# Side-chain replacements in a nanobody against Arabidopsis CPL3

The target was RNA polymerase II C-terminal domain phosphatase-like 3 (CPL3) from Arabidopsis thaliana, possibly a single domain of it. The site combined helices, strands and loops, with hydrophobic side chains lying among charged ones.

Target sequence: FASQKLSLVLDIDHTLLNSAKFNEVESRHEEILRKKEEQDREKPYRHLFRFLHMGMWTKLRPGIWNFLEKASKLYELHLYTMGNKLYATEMAKLLDPKGVLFNGRVISKGDDGDPLDGDERVPKSKDLEGVMGMESSVVIIDDSVRVWPQHKMNLIAVERYLYFPCSRRQFGLLGPSLLEL

Starting nanobody, 120 residues: EVQLVESGGGLVQPGGSLTLSCAASGFTFSEHWLAWYRQAPGKKRELVAEIYIEGSTWYDDSVKGRFTISRDNAKNSVYLQMNSLRAEDTAVYYCARTETSYGWGYQDVWGQGTLVTVSS

A model of the two together, with the target as the first chain:
């Protein structure tokens, strides 16, 4: 007899955070972002980062630090991204700087594929391969339903987090982004 | 057109060294991450090393200390210096461009690959 925590699988982009490349950000927005990042740096829990080495801005979803703390007590947390191993590693370090939340439970699909396959640029779907535990014991939080063709019963779909104007344009959305409000 | 062309593969003895080169064309090289991947027969493709825009590097644990990735933005080229080669390093090595426009960090351009064989 043993008691097990449920597994919680967390998508990264547009679920926990939103990122934009430096060259996707207009000069006027860059100025605003730099001021916001400077002010954010003064706070105990940062939400806005300028990553020079990655060439991108990253904005964390409001409430994420409290969410991760509470969720880690109830679930075994997994990060799951369509990005490659390096991207997943960087985002895991950002979200778990002390290494106590995910404990290596980080899954990346962006390295998958066959160079001879016709669609090598974008991973096609996610599945629960590599997630410990029974499928009936897994909860998934993701902004995209279509990437989970085989596990829709486990999925809690959330509203996309779109902070940057370029991200709204990517999804064909009208009106201002959260940065512009 | 956007292209990546690898060169420098070949047959080498265990403990030997080899330098792979990747020449890039058709895009603004300095604005992208560049990676080396490898795929051994019957295995999944794996990320070996990657280099950021500003030149910082990342290495898989299996090659750390033996392989060095570098870039020359003036020549639009990325290199992989492989030292202390082992039989398990035998693979086709691919140069790849990492696109981050959607915040995903995925490979949108691949080279044709160059074979490295490490055998006694």
């Amino acid at each position: 007899f043993a008691s097990q925590k449920l597994s919680l699988v967390l998508d990264i982009d547009h679920t926990l955070l939103n990122s934009a490349k430096f060259n996707e950000v207009e000069s006027r927005h860059e100025e605003i972002l730099r001021k916001k990042e400077e002010q954010d740096r003064e706070k105990p829990y940062r939400h806005l980062f300028r990553f020079l080495h990655m060439g991108m801005w990253t904005k964390l979803r409001p409430g994420i630090w409290n969410f991760l703390e509470k969720a880690s007590k109830l679930y075994e947390l997994h990060l799951y991204t369509m990005g490659n191993k390096l991207y997943a590693t960087e985002m895991a370090k950002l979200l778990d700087p002390k290494g106590v939340l995910f404990n290596g439970r980080v899954i990346s699909k962006g390295d998958d594929g066959d160079p001879l396959d016709g669609d090598e640029r974008v991973p096609k779907s996610k599945d629960l391969e590599g997630v410990m535990g029974m499928e009936s014991s897994v909860v998934i939080i993701d902004d995209s339903v279509r990437v989970w063709p085989q596990h829709k019963m486990n999925l809690i779909a959330v509203e996309r987090y779109l902070y940057f104007p370029c991200s709204r344009r990517q999804f064909g959305l009208l009106g201002p982004s959260l940065l512009e409000l | 057109e956007v292209q990546l062309v690898e060169s420098g593969g070949g047959l080498v003895q265990p403990g030997g060294s080899l330098t792979l080169s990747c020449a890039a064309s058709g895009f603004t090289f300095s604005e992208h991450w560049l990676a080396w991947y490898r795929q051994a027969p019957g295995k999944k493709r794996e990320l070996v090393a990657e280099i950021y825009i500003e030149g910082s590097t990342w290495y898989d644990d299996s090659v750390k200390g033996r392989f060095t990735i570098s870039r020359d933005n003036a020549k639009n080229s990325v290199y992989l210096q492989m030292n202390s080669l082992r039989a398990e390093d035998t693979a086709v090595y691919y140069c790849a461009r990492t696109e981050t426009s959607y915040g995903w960090g995925y490979q949108d351009v691949w080279g044709q690959g160059t074979l490295v064989t490490v055998s006694s």

Numbering runs sequentially along each chain and follows no antibody scheme. All structures and outcomes here were computed, and experiments might show different effects on binding.

Initially, the binder's CDR1 and CDR2 lay against target residues including His53, Met54 and Leu86. CDR3 reached the target's Asp13, Lys21 and Asn84, while the framework met the acidic target loop from Asp111 to Pro115. Each variant was built on the best design so far, the incumbent, and compared with it.

## H32F

H32F in CDR1 left the ranking essentially unchanged and was not kept. The binder's His32 had no lasting contact with CPL3, and phenylalanine only grazed the target's Lys21. A more hydrophobic ring probably had little to bury here.

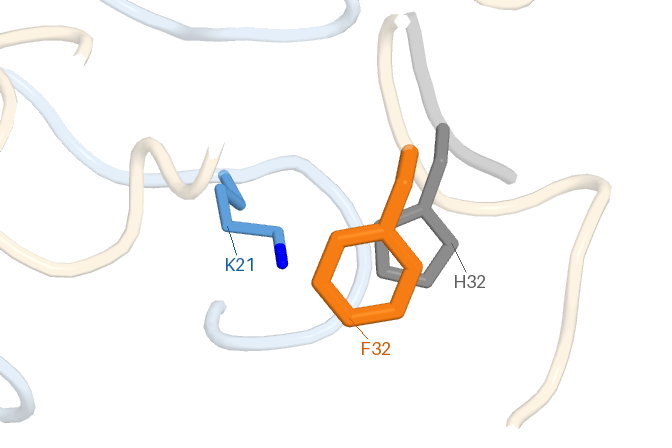
H32F beside target Lys21, with the old side chain in gray, the new one in orange and the target's residues in blue. Only one of the repeated predictions is pictured each time, with dashes for its possible hydrogen bonds; the description keeps to bonds found in a majority of the models.

## G103Y and Y106W

The CDR3 pair G103Y and Y106W came out behind in the prediction and was dropped. In the incumbent, the Gly103 backbone hydrogen-bonded to target Tyr87, and Tyr106 rested against target Val122. The variant could not be placed reliably. Both replacements added bulk, and losing glycine restricts a backbone, so either might have disturbed the loop.

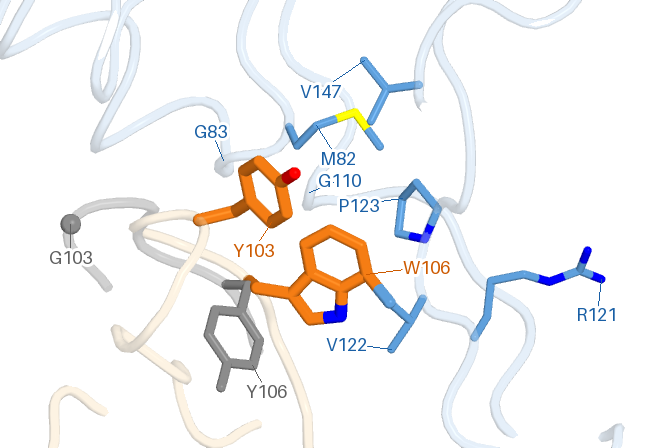
G103Y and Y106W, with target residues including Met82, Gly83 and Val122.

## H32Y and I53S

With H32Y in CDR1 and I53S in CDR2, the design ranked better and became the incumbent. Binder position 32 made no persistent target contact before or after. The binder's Ile53 had brushed target His53, Met54 and Gly55, whereas serine had no stable partner. A small polar residue may suit that spot, but the contacts did not explain the gain, and neither replacement was tested alone.

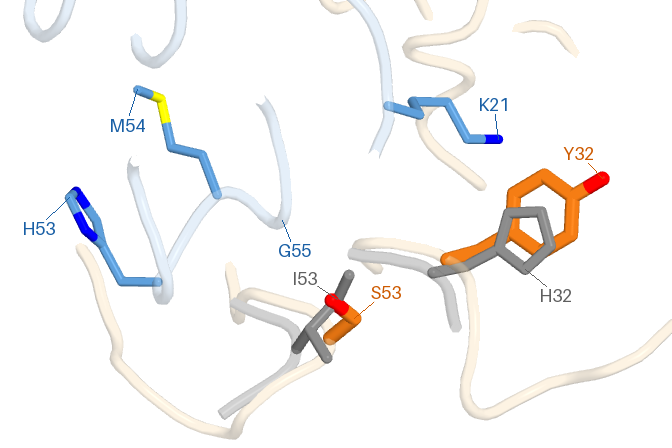
H32Y and I53S, with target Lys21, His53, Met54 and Gly55.

## D108V

D108V in CDR3 was expected to reduce affinity sharply, so aspartate stayed. The binder's Asp108 had only skimmed target Arg121, and the valine variant gave no dependable pose. So light a contact hardly explained the loss, although the aspartate may have supported the shape of CDR3.

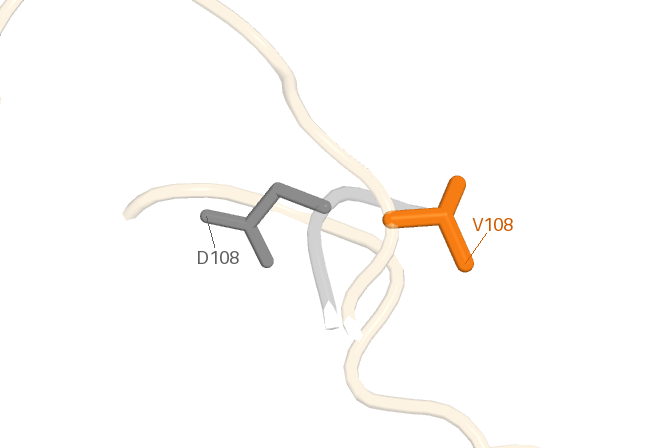
D108V, with the old binder laid onto the new pose and no target residue near enough to draw.

## Y52W

The CDR2 replacement Y52W ranked far worse and was discarded. The binder's Tyr52 had nestled among target His53, Met54, Leu86 and Glu90, hydrogen-bonding to the glutamate. With tryptophan, the binder's placement became uncertain. The larger ring, which lacks the hydroxyl, plausibly fitted this patch poorly.

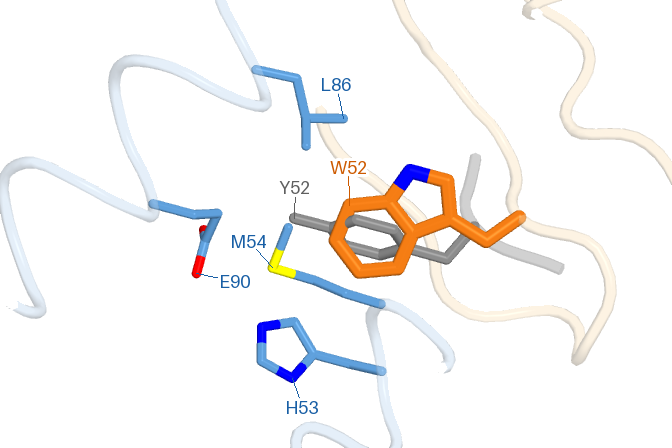
Y52W among target His53, Met54, Leu86 and Glu90.

## Y32H and A35V

Combining Y32H and A35V in CDR1 put the variant far behind in the prediction, and the incumbent stood. Neither original residue had consistently touched the target, and no trustworthy pose emerged afterwards. Histidine had been compatible with the starting pose, so valine may have crowded the nanobody's own fold, but the two effects were not separated.

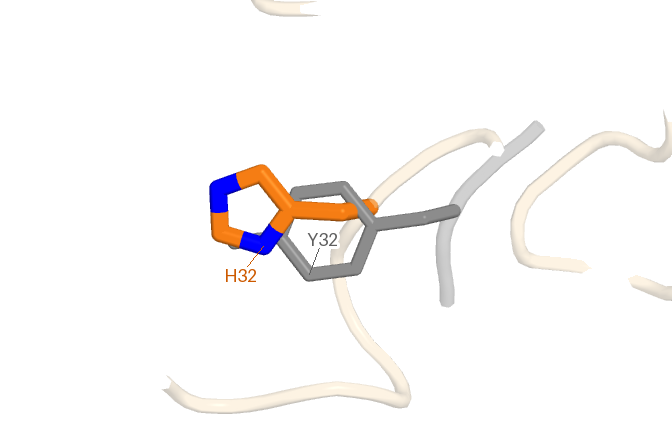
Y32H, with no target residue within drawing distance.

## E50G and W104E

Together, E50G in CDR2 and W104E in CDR3 were expected to enhance affinity greatly, and both were carried forward. The binder's Glu50 had hydrogen-bonded to target Asn84 and leaned on target Leu86, which glycine scarcely reached. Binder Trp104 had contacted target Asp13, Met82 and Tyr87. Glutamate kept only Asp13, an unpromising pairing of like charges.

These local changes did not account for the gain. Elsewhere, however, binder Trp33 gained packing against target Tyr87, and binder Tyr52 added a hydrogen bond to the target's Leu86 backbone. Removing bulk may have let these aromatics settle closer, though neither replacement could be credited alone.

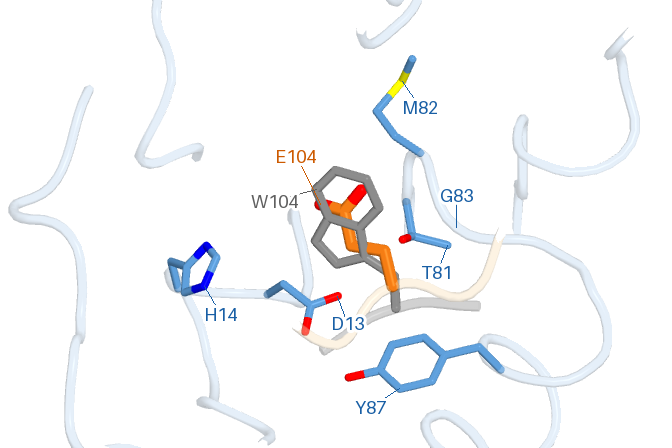
W104E, with target residues including Asp13, Met82 and Tyr87.

## Y52H

Y52H ranked worse than the new incumbent and was set aside. Histidine kept the tyrosine's packing partners but lost its hydrogen bonds to target Glu90 and the Leu86 backbone. This suggested that the reach of the tyrosine hydroxyl mattered as well as the ring.

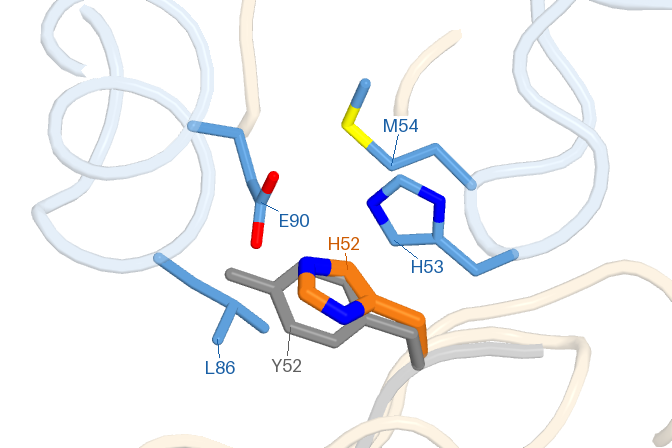
Y52H against target His53, Met54, Leu86 and Glu90.

## E54S

In CDR2, E54S came out level in the prediction, so glutamate remained. The binder's Glu54 had lain against target Leu52 and His53, with a backbone-to-backbone hydrogen bond to the latter. Serine preserved that bond and added another to the same backbone, but gave up Leu52. The exchange may have been roughly even.

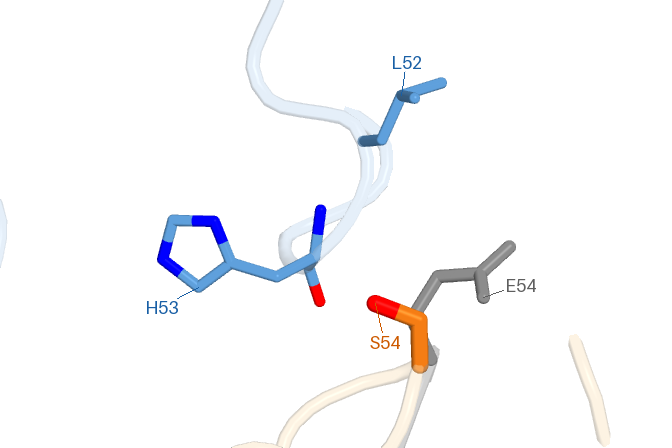
E54S beside target Leu52 and His53.

## Y52T and E104W

A large reduction in affinity was predicted for Y52T with E104W, and neither was retained. Threonine lost the tyrosine's hydrogen bonds and kept just a glancing contact with target Met54. The restored tryptophan lay against target Ser19, Ala20, Lys21, Met56 and Tyr87. The whole pose shifted, and binder Trp33 lost its hydrogen bond to the target's Met54 backbone. Losing tyrosine was a plausible cause, given the earlier variants, but was not isolated here.

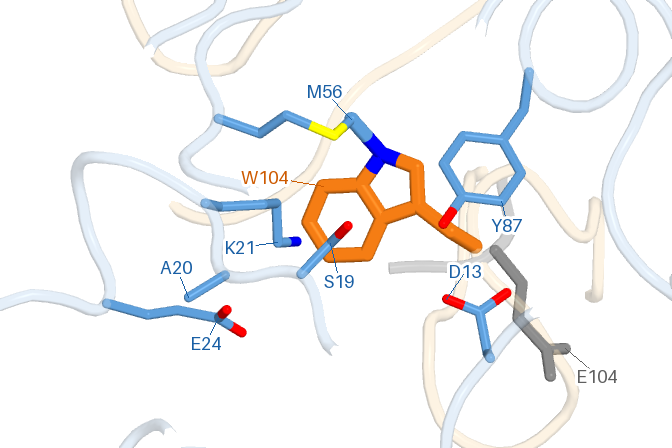
E104W, with target residues including Asp13, Lys21, Met56 and Tyr87.

## E54G

E54G came out ahead in the prediction and joined the incumbent. Glycine gave up the packing against target Leu52 and His53 while preserving the backbone hydrogen bond to His53. Because serine had also removed the charge without benefit, glycine's backbone freedom or minimal size seemed a likelier explanation than neutrality.

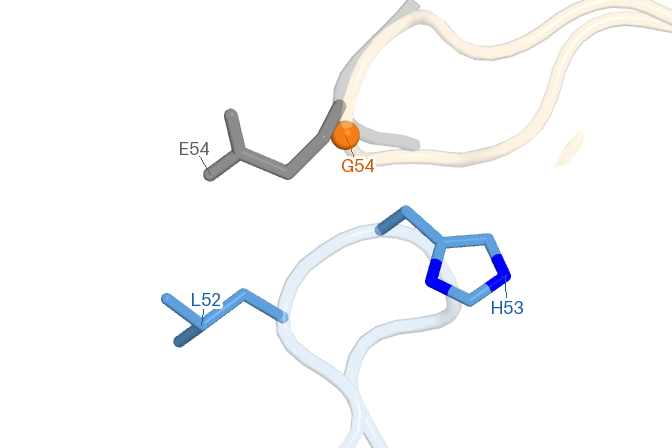
E54G next to target Leu52 and His53.

## Y102T

Y102T in CDR3 ranked about the same as the incumbent and was not adopted. Both tyrosine and threonine rested against target Gln170, suggesting that this contact did not require an aromatic ring.

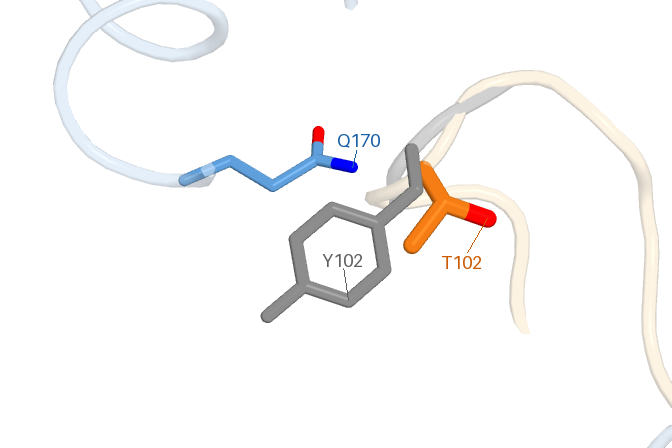
Y102T beside target Gln170.

## G50S and E99D

The variant carrying G50S in CDR2 and E99D in CDR3 ranked far worse, leaving the incumbent in place. Serine made fuller contact with target Leu86, and aspartate kept the salt bridge to target Lys21, so neither contact revealed a fault. Farther away, binder Arg45 lost its hold on target Gly113 and Asp114. Added bulk or a shorter acid might have nudged the framework.

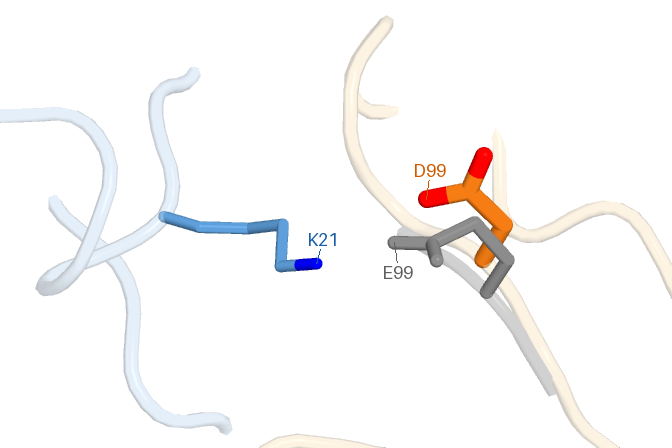
E99D beside target Lys21.

## T100D

T100D in CDR3 fell far behind in the prediction and was rejected. Threonine had sat against target Lys21 and Met56. Aspartate instead contacted target Gly83 and Tyr87, hydrogen-bonding to the Gly83 backbone and bringing its charge near target Asp13. Binder Gly103 also lost its hydrogen bond to target Tyr87. Since binder Glu104 had been tolerated near Asp13, lost packing and loop rearrangement may have mattered as much as repulsion.

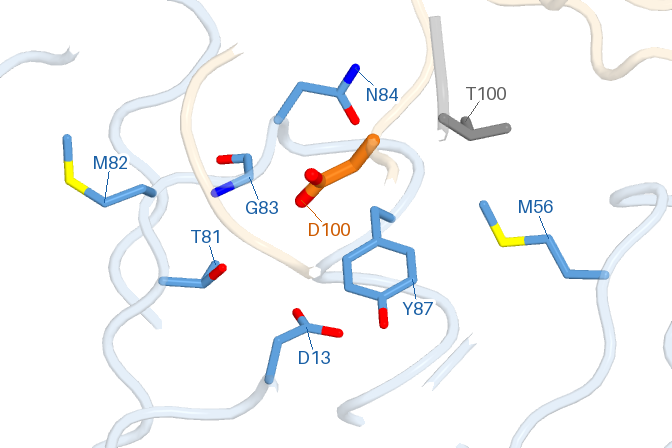
T100D, with target residues including Asp13, Met56, Gly83 and Tyr87.

## The best design and what CPL3 wants

The best design carried H32Y, E50G, I53S, E54G and W104E. It ranked far better than the start, with a confidently predicted interface.

Its sequence: EVQLVESGGGLVQPGGSLTLSCAASGFTFSEYWLAWYRQAPGKKRELVAGIYSGGSTWYDDSVKGRFTISRDNAKNSVYLQMNSLRAEDTAVYYCARTETSYGEGYQDVWGQGTLVTVSS

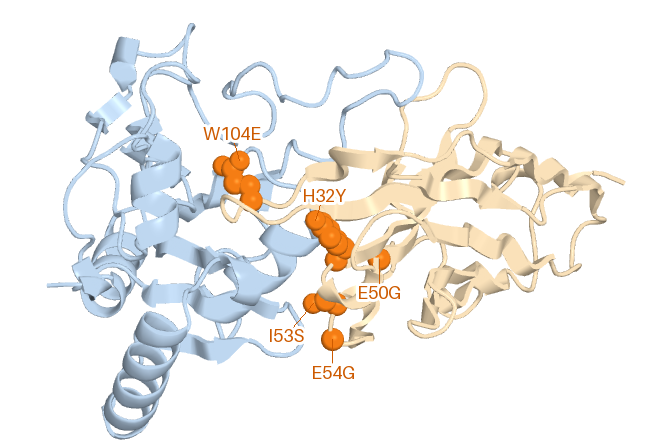
The whole complex, with the target in pale blue, the binder in pale orange and side chains that differ from the start as orange spheres.

The predictions favored aromatic binder residues, Trp33, Tyr52 and Trp58, around target Leu86, with the first two also covering target Met54. Tyrosine, offering both a ring and a hydroxyl, outranked histidine and tryptophan at position 52. In CDR3, Glu99 paired with target Lys21, Thr100 lay against target Lys21 and Met56, and the Gly103 and Gly105 backbones hydrogen-bonded to target Tyr87 and Asn84, respectively. Framework Tyr37 and Arg45 supplied hydrogen bonds to the target's acidic loop.

The predictions also favored glycine at binder position 54. Gly50 with Glu104, and Tyr32 with Ser53, were supported only as pairs, while position 102 accepted threonine. They argued against replacing Tyr52, placing aspartate at 100 or valine at 108, and against the pairs G103Y with Y106W, Y32H with A35V, and G50S with E99D.